Mutations at the interface of a minibinder and a Providencia hangzhouensis esterase

The starting design is a 64-residue minibinder that lays its first strand alongside a strand of its target, a GDSL-type esterase/lipase family protein from Providencia hangzhouensis. Both the structures and the verdicts on whether a mutation strengthens, weakens or preserves binding come from computation, not measurement.

Target sequence: MVNRGINGDTTIGVIDRLSSITSMQPTKIFIMLGVNDIMTGKTVEDTYNNYIEIIKTLKSKGFDIYVQSTLLADHFKADNSKIIELNSKLVNFCKENNITYIDLNSGLTINEKLRGDLTIDGIHLNNKGYDIWKSEINKILNNK

Starting design: MEEEEEFFLVIEEASPRGSLTIGLLYRRGDKNTLVMEIVENPEDPEEVERALRRLEEEMRREAR

Backbone model:
Amino acid sequence: MVNRGINGDTTIGVIDRLSSITSMQPTKIFIMLGVNDIMTGKTVEDTYNNYIEIIKTLKSKGFDIYVQSTLLADHFKADNSKIIELNSKLVNFCKENNITYIDLNSGLTINEKLRGDLTIDGIHLNNKGYDIWKSEINKILNNK
Amino acid sequence: MEEEEEFFLVIEEASPRGSLTIGLLYRRGDKNTLVMEIVENPEDPEEVERALRRLEEEMRREAR
Repeated sequence: MVNRGINGDTTIGVIDRLSSITSMQPTKIFIMLGVNDIMTGKTVEDTYNNYIEIIKTLKSKGFDIYVQSTLLADHFKADNSKIIELNSKLVNFCKENNITYIDLNSGLTINEKLRGDLTIDGIHLNNKGYDIWKSEINKILNNK
Repeated sequence: MEEEEEFFLVIEEASPRGSLTIGLLYRRGDKNTLVMEIVENPEDPEEVERALRRLEEEMRREAR
């Protein structure tokens, strides 16, 4: 028997793996987190607090951090009103900390849901979704 | 004219199971090469390591 259920702290699991990933010495890190916390029942406040701790940890290591808006979903376990509230908190945090925030939802969502033609399962982007994503990222990179 | 080459790390979490999409964006001038891997169970360090190796190998091939 394997209990592979969510242990309630996927964000800390990401932190543990970040040291292996950051050893590749990227110049910039684009990060989007929070959906799993919300889908497993964490409050927006707890999700936000965990998220900003990850961002602060990465900044303390010298990385240039770009925070991507948490994508709205088209999935019954994804409470989009909580995701919108989380994004509002993240926007304010980034503004106060001079961190670049990227609003992906303006191009990837319609009627406050992830566009169905851009997703495999209501959460993950398909190839079309990533093509739009690359276009948005290029706008940010080419403005510098 | 040669332009600076850059590697960007992309980290996305987007599923009920806590899957993680890890990507590398290699940039030279106006051209971008993006390779992405989905790690369905990021709490499994072997799965993360395999995904990182696949990303590095693919990026090295495409950057040559």

Binder F7, L9, I11 and E13 form backbone hydrogen bonds with target T27, K28, F30 and M32. The following loop reaches target N36 and H124. The binder's second and third strands meet the target helix bearing W133 and L141, while its own helix rests on target R17, I21 and M24. Mutations are always in the binder, and each round builds on the best design so far, called the reference.

Round 1. Mutant F8Q/N32D/P42L is predicted to bind less well. In the reference, F8 packs against target K28, F30 and L141, N32 hydrogen-bonds to target N138, and the P42 backbone bonds to target R17. The mutant cannot be placed with confidence. Polar glutamine plausibly suits the largely hydrophobic patch less than phenylalanine does, although any of the three mutations could be responsible.

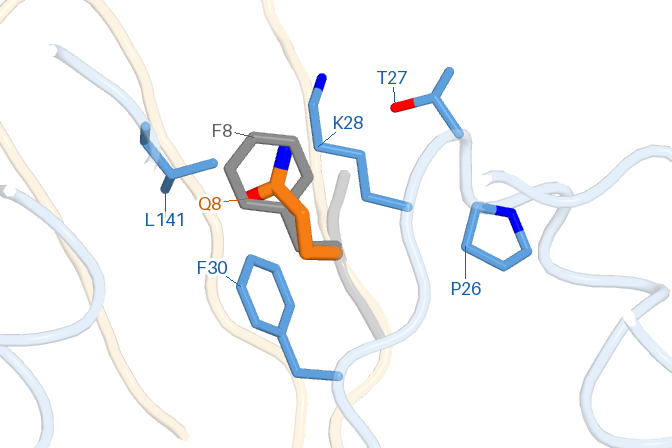
F8Q near target P26, T27, K28, F30 and L141, with the old side chain gray, the new one orange and target residues blue. Dashes in these pictures mark polar contacts in a single prediction; the text follows the consensus of the predictions, so the two can differ.

Round 2. With F7Y/L9A/E12P, the modelled complex seems more loosely bound, and its arrangement is uncertain. F7 and L9 belong to the pairing strand, with L9 also packing on target I21, P26 and I29. E12 contacts target M32 and Y130. Alanine would leave much of the leucine's space empty, and proline cannot reproduce the hydrogen bond to Y130. The starting design remains the reference.

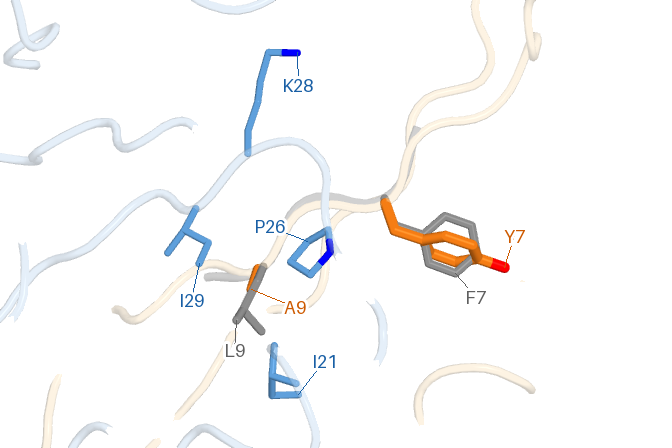
L9A and F7Y with target I21, P26, K28 and I29.

Round 3. E13P/R17P/L25F is predicted to enhance affinity greatly. E13 paired with the backbone of target M32 but held its negative charge near target D37; P13 instead packs on target M32 and V35. Binder R17 only grazed target N36, whereas P17 rests on target R4, G5 and G8. On the second strand, F25 turns a marginal contact into packing against target L141 and N142.

The binder shifts, bringing F7 onto target M24 and P26 while losing some contacts, including the bond from E12 to target Y130. Charge relief, a stiffer loop and a larger hydrophobic side chain may all contribute. The three mutations are carried forward as the new reference.

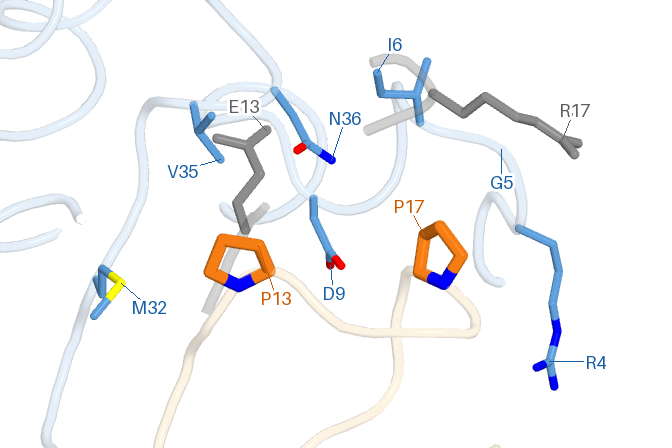
E13P and R17P with target R4, G5, I6, D9, M32, V35 and N36.

Round 4. For E12F/A14H, predicted affinity is roughly maintained. F12 packs on target M32, L125, Y130 and W133, where the glutamate made little contact. H14 packs on target L71 and I123 and bonds to the I123 backbone. However, the backbone bonds from A14 to target D9 and H124 disappear, as does S15's packing on H124. Gains and losses may cancel, and neither mutation is kept.

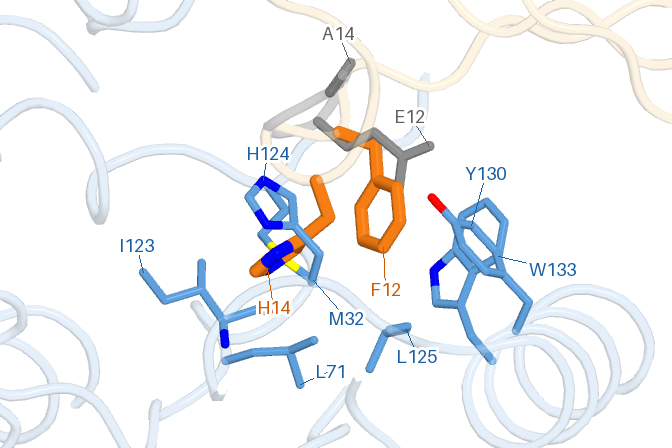
A14H and E12F with target M32, L71, I123, H124, L125, Y130 and W133.

Round 5. The P13I/P42A variant should bind far less tightly than the reference, according to the prediction, which finds no dependable placement for it. P42 scarcely reaches target M24, while P13 sits against target M32 and V35. Isoleucine is also hydrophobic, so the loss may reflect the backbone restraint that either proline provides.

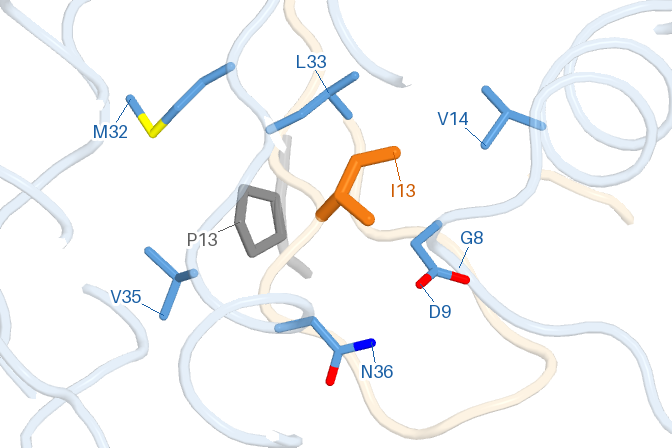
P13I with target G8, D9, V14, M32, L33, V35 and N36.

Round 6. Mutant P16K/R27F shows sharply diminished binding in the model and no reliable docking. P16 lies just within reach of target R4, so lysine could bring like charges together while loosening the loop. R27 lies against target K144, and removing that repulsion evidently does not rescue the pair.

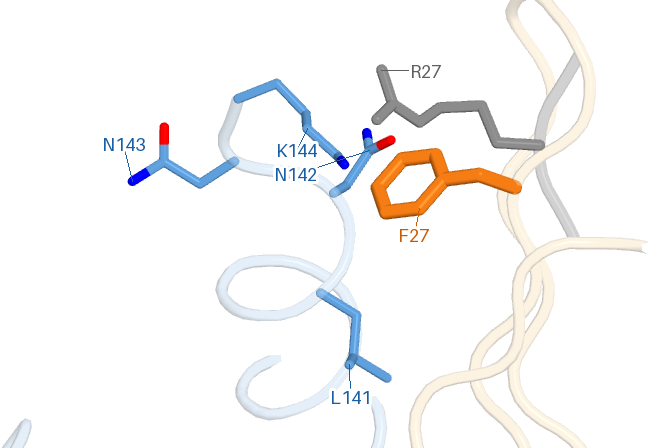
R27F, laid onto the reference pose, with target L141, N142, N143 and K144.

Round 7. With E4T/P17S, the predicted complex is much more loosely bound. Threonine forfeits the salt bridge from E4 to target K144. Serine gives up proline's packing on target R4, G5 and G8 and only brushes target R17. Nearby, A14 loses its bond to target D9 and S15 leaves target H124, suggesting that P17 helps position the whole loop, although the lost salt bridge may also matter.

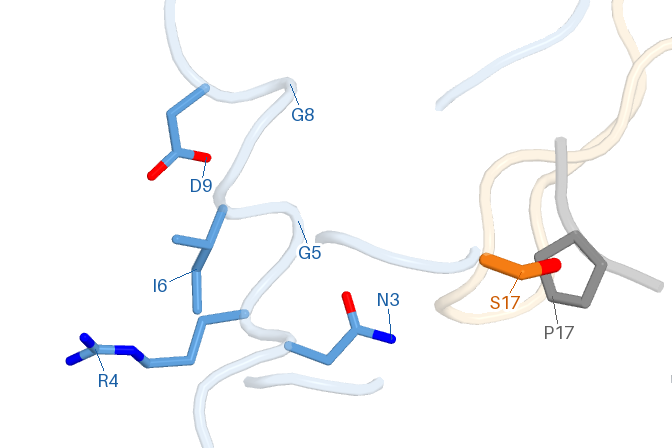
P17S with target N3, R4, G5, I6, G8 and D9.

Round 8. L34I/E40S/E43A is computed to reduce affinity severely, leaving the binder's position unresolved. In the reference, L34 packs on target K134 and N138, E40 lies at the edge of target R4, and E43 touches target V2. Isoleucine branches closer to the backbone and may fit the target helix differently. Removing two acidic groups could also weaken attraction to the region around R4.

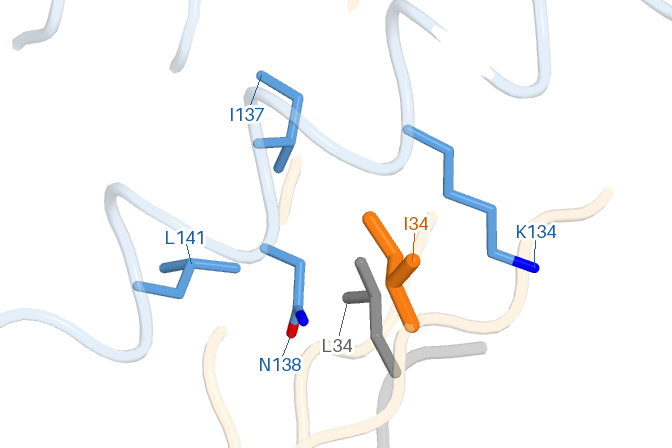
L34I, laid onto the reference pose, with target K134, I137, N138 and L141.

Round 9. For E4Q/L9D/R27E, predicted affinity worsens greatly, and no convincing complex emerges. E4Q removes the charge paired with target K144, though R27E offers an opposite charge near that same lysine. L9D puts a carboxylate where leucine packs among target I21, M24 and P26. Burying that charge is a likely cost, consistent with the decline when alanine occupied this position, but neither substitution appears alone.

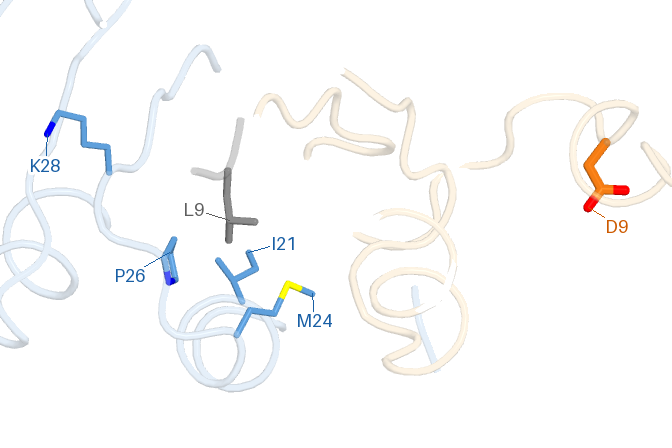
L9D, laid onto the reference pose, with target I21, M24, P26 and K28.

Round 10. The I22L/M59L variant is expected to bind more tightly than the reference. I22, on the second strand, only skims target M24, and L22 makes no lasting target contact. Position 59, in the helix, makes none with either side chain. The contacts therefore do not explain the gain, which might arise from packing within the binder. Both mutations join the reference.

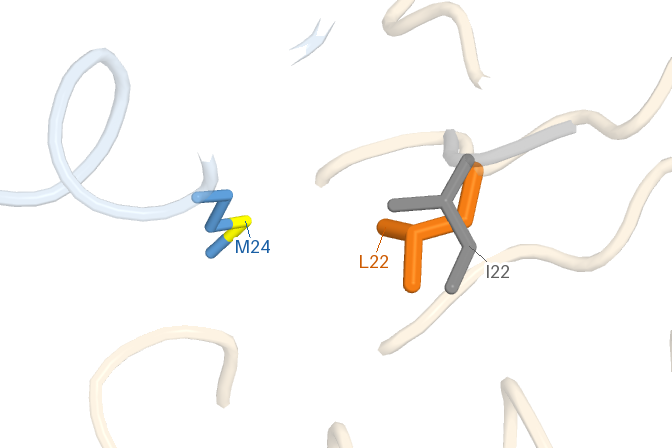
I22L with target M24.

Round 11. Mutant E12M/N32Q/V48I has greatly diminished predicted binding. In the current reference E12 hydrogen-bonds to target Y130, a bond that methionine exchanges for packing on target M32 and Y130. N32 bonds to both target N138 and N142, but the longer glutamine retains only N138. I48 gains packing on target R17, S20 and I21, yet the binder shifts, and F7, L9 and I11 lose contact with target Q25, M24 and V14, respectively.

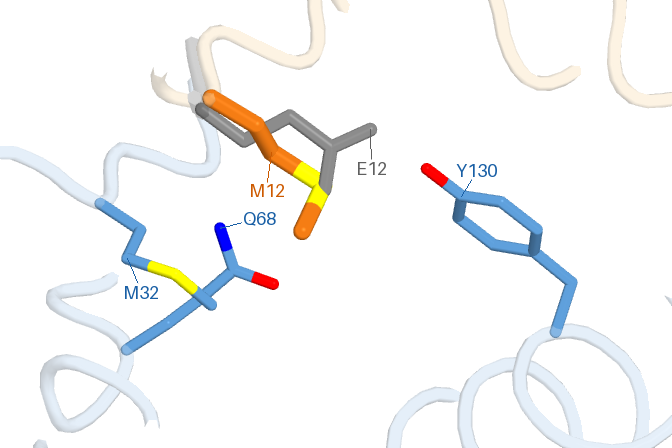
E12M with target M32, Q68 and Y130.

Round 12. With E12M/S19A/V48I, the modelled complex again seems far more loosely bound. M12 and I48 make the same contacts as before, and loop position 19 trades a faint contact with target R4 for one with target D9. The binder moves, taking F7 off target Q25 and P26 and L9 off target M24. N32Q is thus not needed for a large loss.

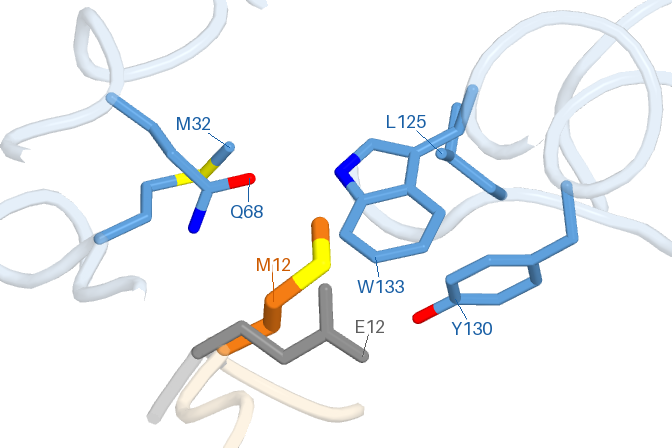
E12M with target M32, Q68, L125, Y130 and W133.

Round 13. E12M/S19A/M36A is predicted to be strongly affinity-reducing. A19 only grazes target N36, and A36 abandons methionine's packing on target W133 and K134. F25 moves onto those residues as the binder shifts, while F7 loses a bond to target T27. E12M, again replacing the Y130 bond with packing, is common to rounds 11 to 13 and is a reasonable suspect. The neutral result with F12 in round 4, however, argues against a strict need for glutamate.

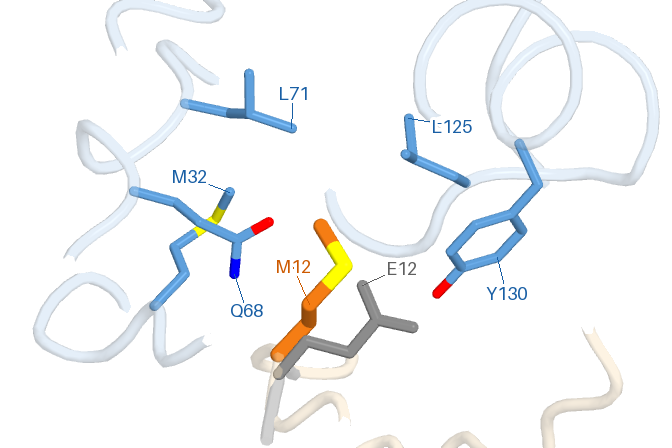
E12M with target M32, Q68, L71, L125 and Y130.

Round 14. For P13M/P17A/E43Q, computed affinity falls steeply. M13 leaves target M32 and V35 to pack on target T10 and pair with the backbone of target N36. A17 loses proline's hold on target R4, G5 and D9, and Q43 no longer touches target V2. The binder shifts and the first strand sheds contacts. Together with rounds 5 and 7, this suggests that the prolines maintain a loop shape suited to the target.

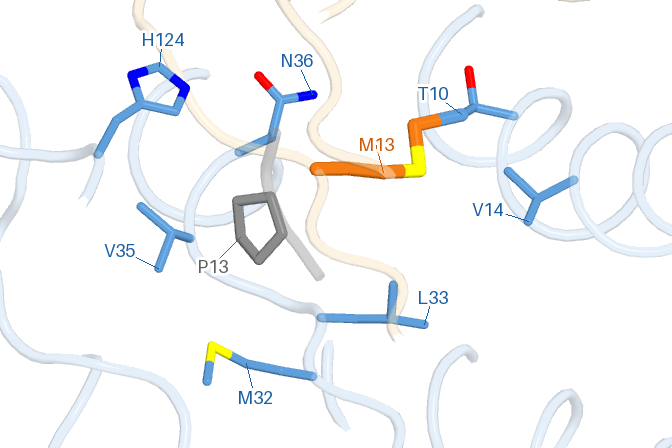
P13M with target T10, V14, M32, L33, V35, N36 and H124.

Round 15. The F7Y/N32Q variant is predicted to bind far less tightly than the reference. F7 packs on target M24, Q25 and P26 and bonds through its backbone to target T27, whereas Y7, in a shifted binder, barely reaches target T27 and K28. Q32 again misses target N142. The added hydroxyl may be hard to accommodate, but its effect cannot be separated from that of the glutamine.

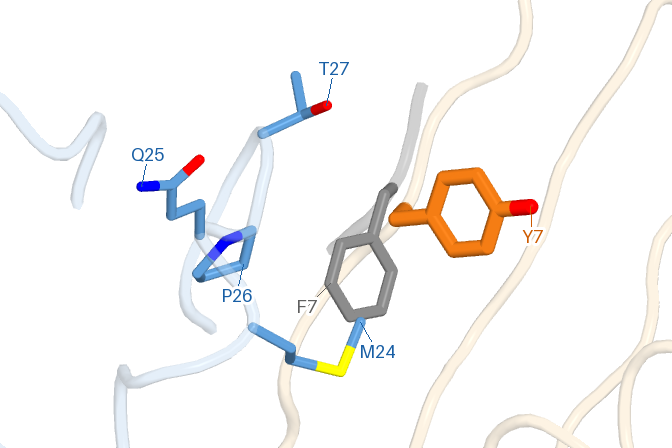
F7Y with target M24, Q25, P26 and T27.

Round 16. Mutant S15G/N32Q shows much weaker modelled binding. Glycine replaces serine's packing on target H124 with a backbone hydrogen bond and probably makes the loop more flexible. Q32 once more bonds only to target N138. The binder shifts, and F7, L9 and V10 lose packing on target Q25, M24 and F30, respectively. Every variant carrying N32Q shifts and declines, which suggests that asparagine's shorter reach matters.

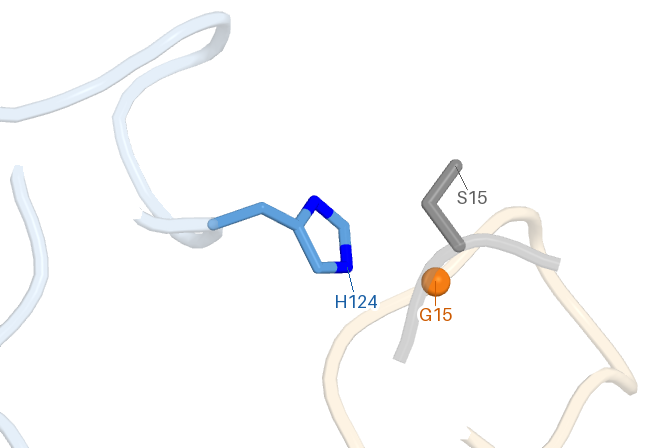
S15G with target H124.

The best design overall is that of round 10, carrying E13P/R17P/I22L/L25F/M59L. It is predicted to bind far better than the starting design, with a confidently modelled interface.

Final design: MEEEEEFFLVIEPASPPGSLTLGLFYRRGDKNTLVMEIVENPEDPEEVERALRRLEEELRREAR

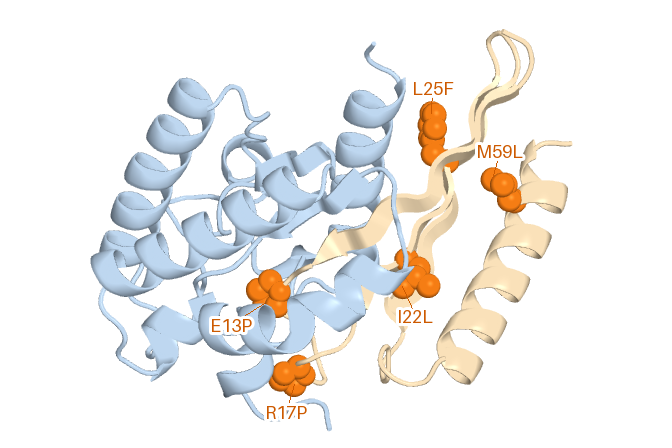
The final complex, with the target pale blue, the binder pale orange and side chains that differ from the start as orange spheres.

Because mutations always come in groups, the preference at any one position is an inference. The predictions favor a binder strand paired with target T27 to M32, with hydrophobic side chains on both faces. F7, L9 and I11 cover the target surface around I21, M24 and P26, while F8 and V10 cover target F30, W133, I137 and L141. Binder E6 adds a salt bridge to target K28.

In the following loop, they favor prolines at 13 and 17, against target M32 and V35 and target R4, G5 and D9, respectively, with E12, A14 and S15 engaging target Y130 and H124. Along the target helix from W133 to N142, they favor bulky hydrophobic residues at binder positions 25, 34 and 36, and a short amide at 32 that reaches both N138 and N142. The leucines at 22 and 59 are worth retaining despite their lack of steady target contact.

The predictions disfavor variants that put polar or small residues at 8 or 9, tyrosine at 7, methionine at 12 or glutamine at 32, or that replace the loop prolines. Extra packing at one site brings no predicted benefit in the variants where the first strand or its loop loses part of its hold.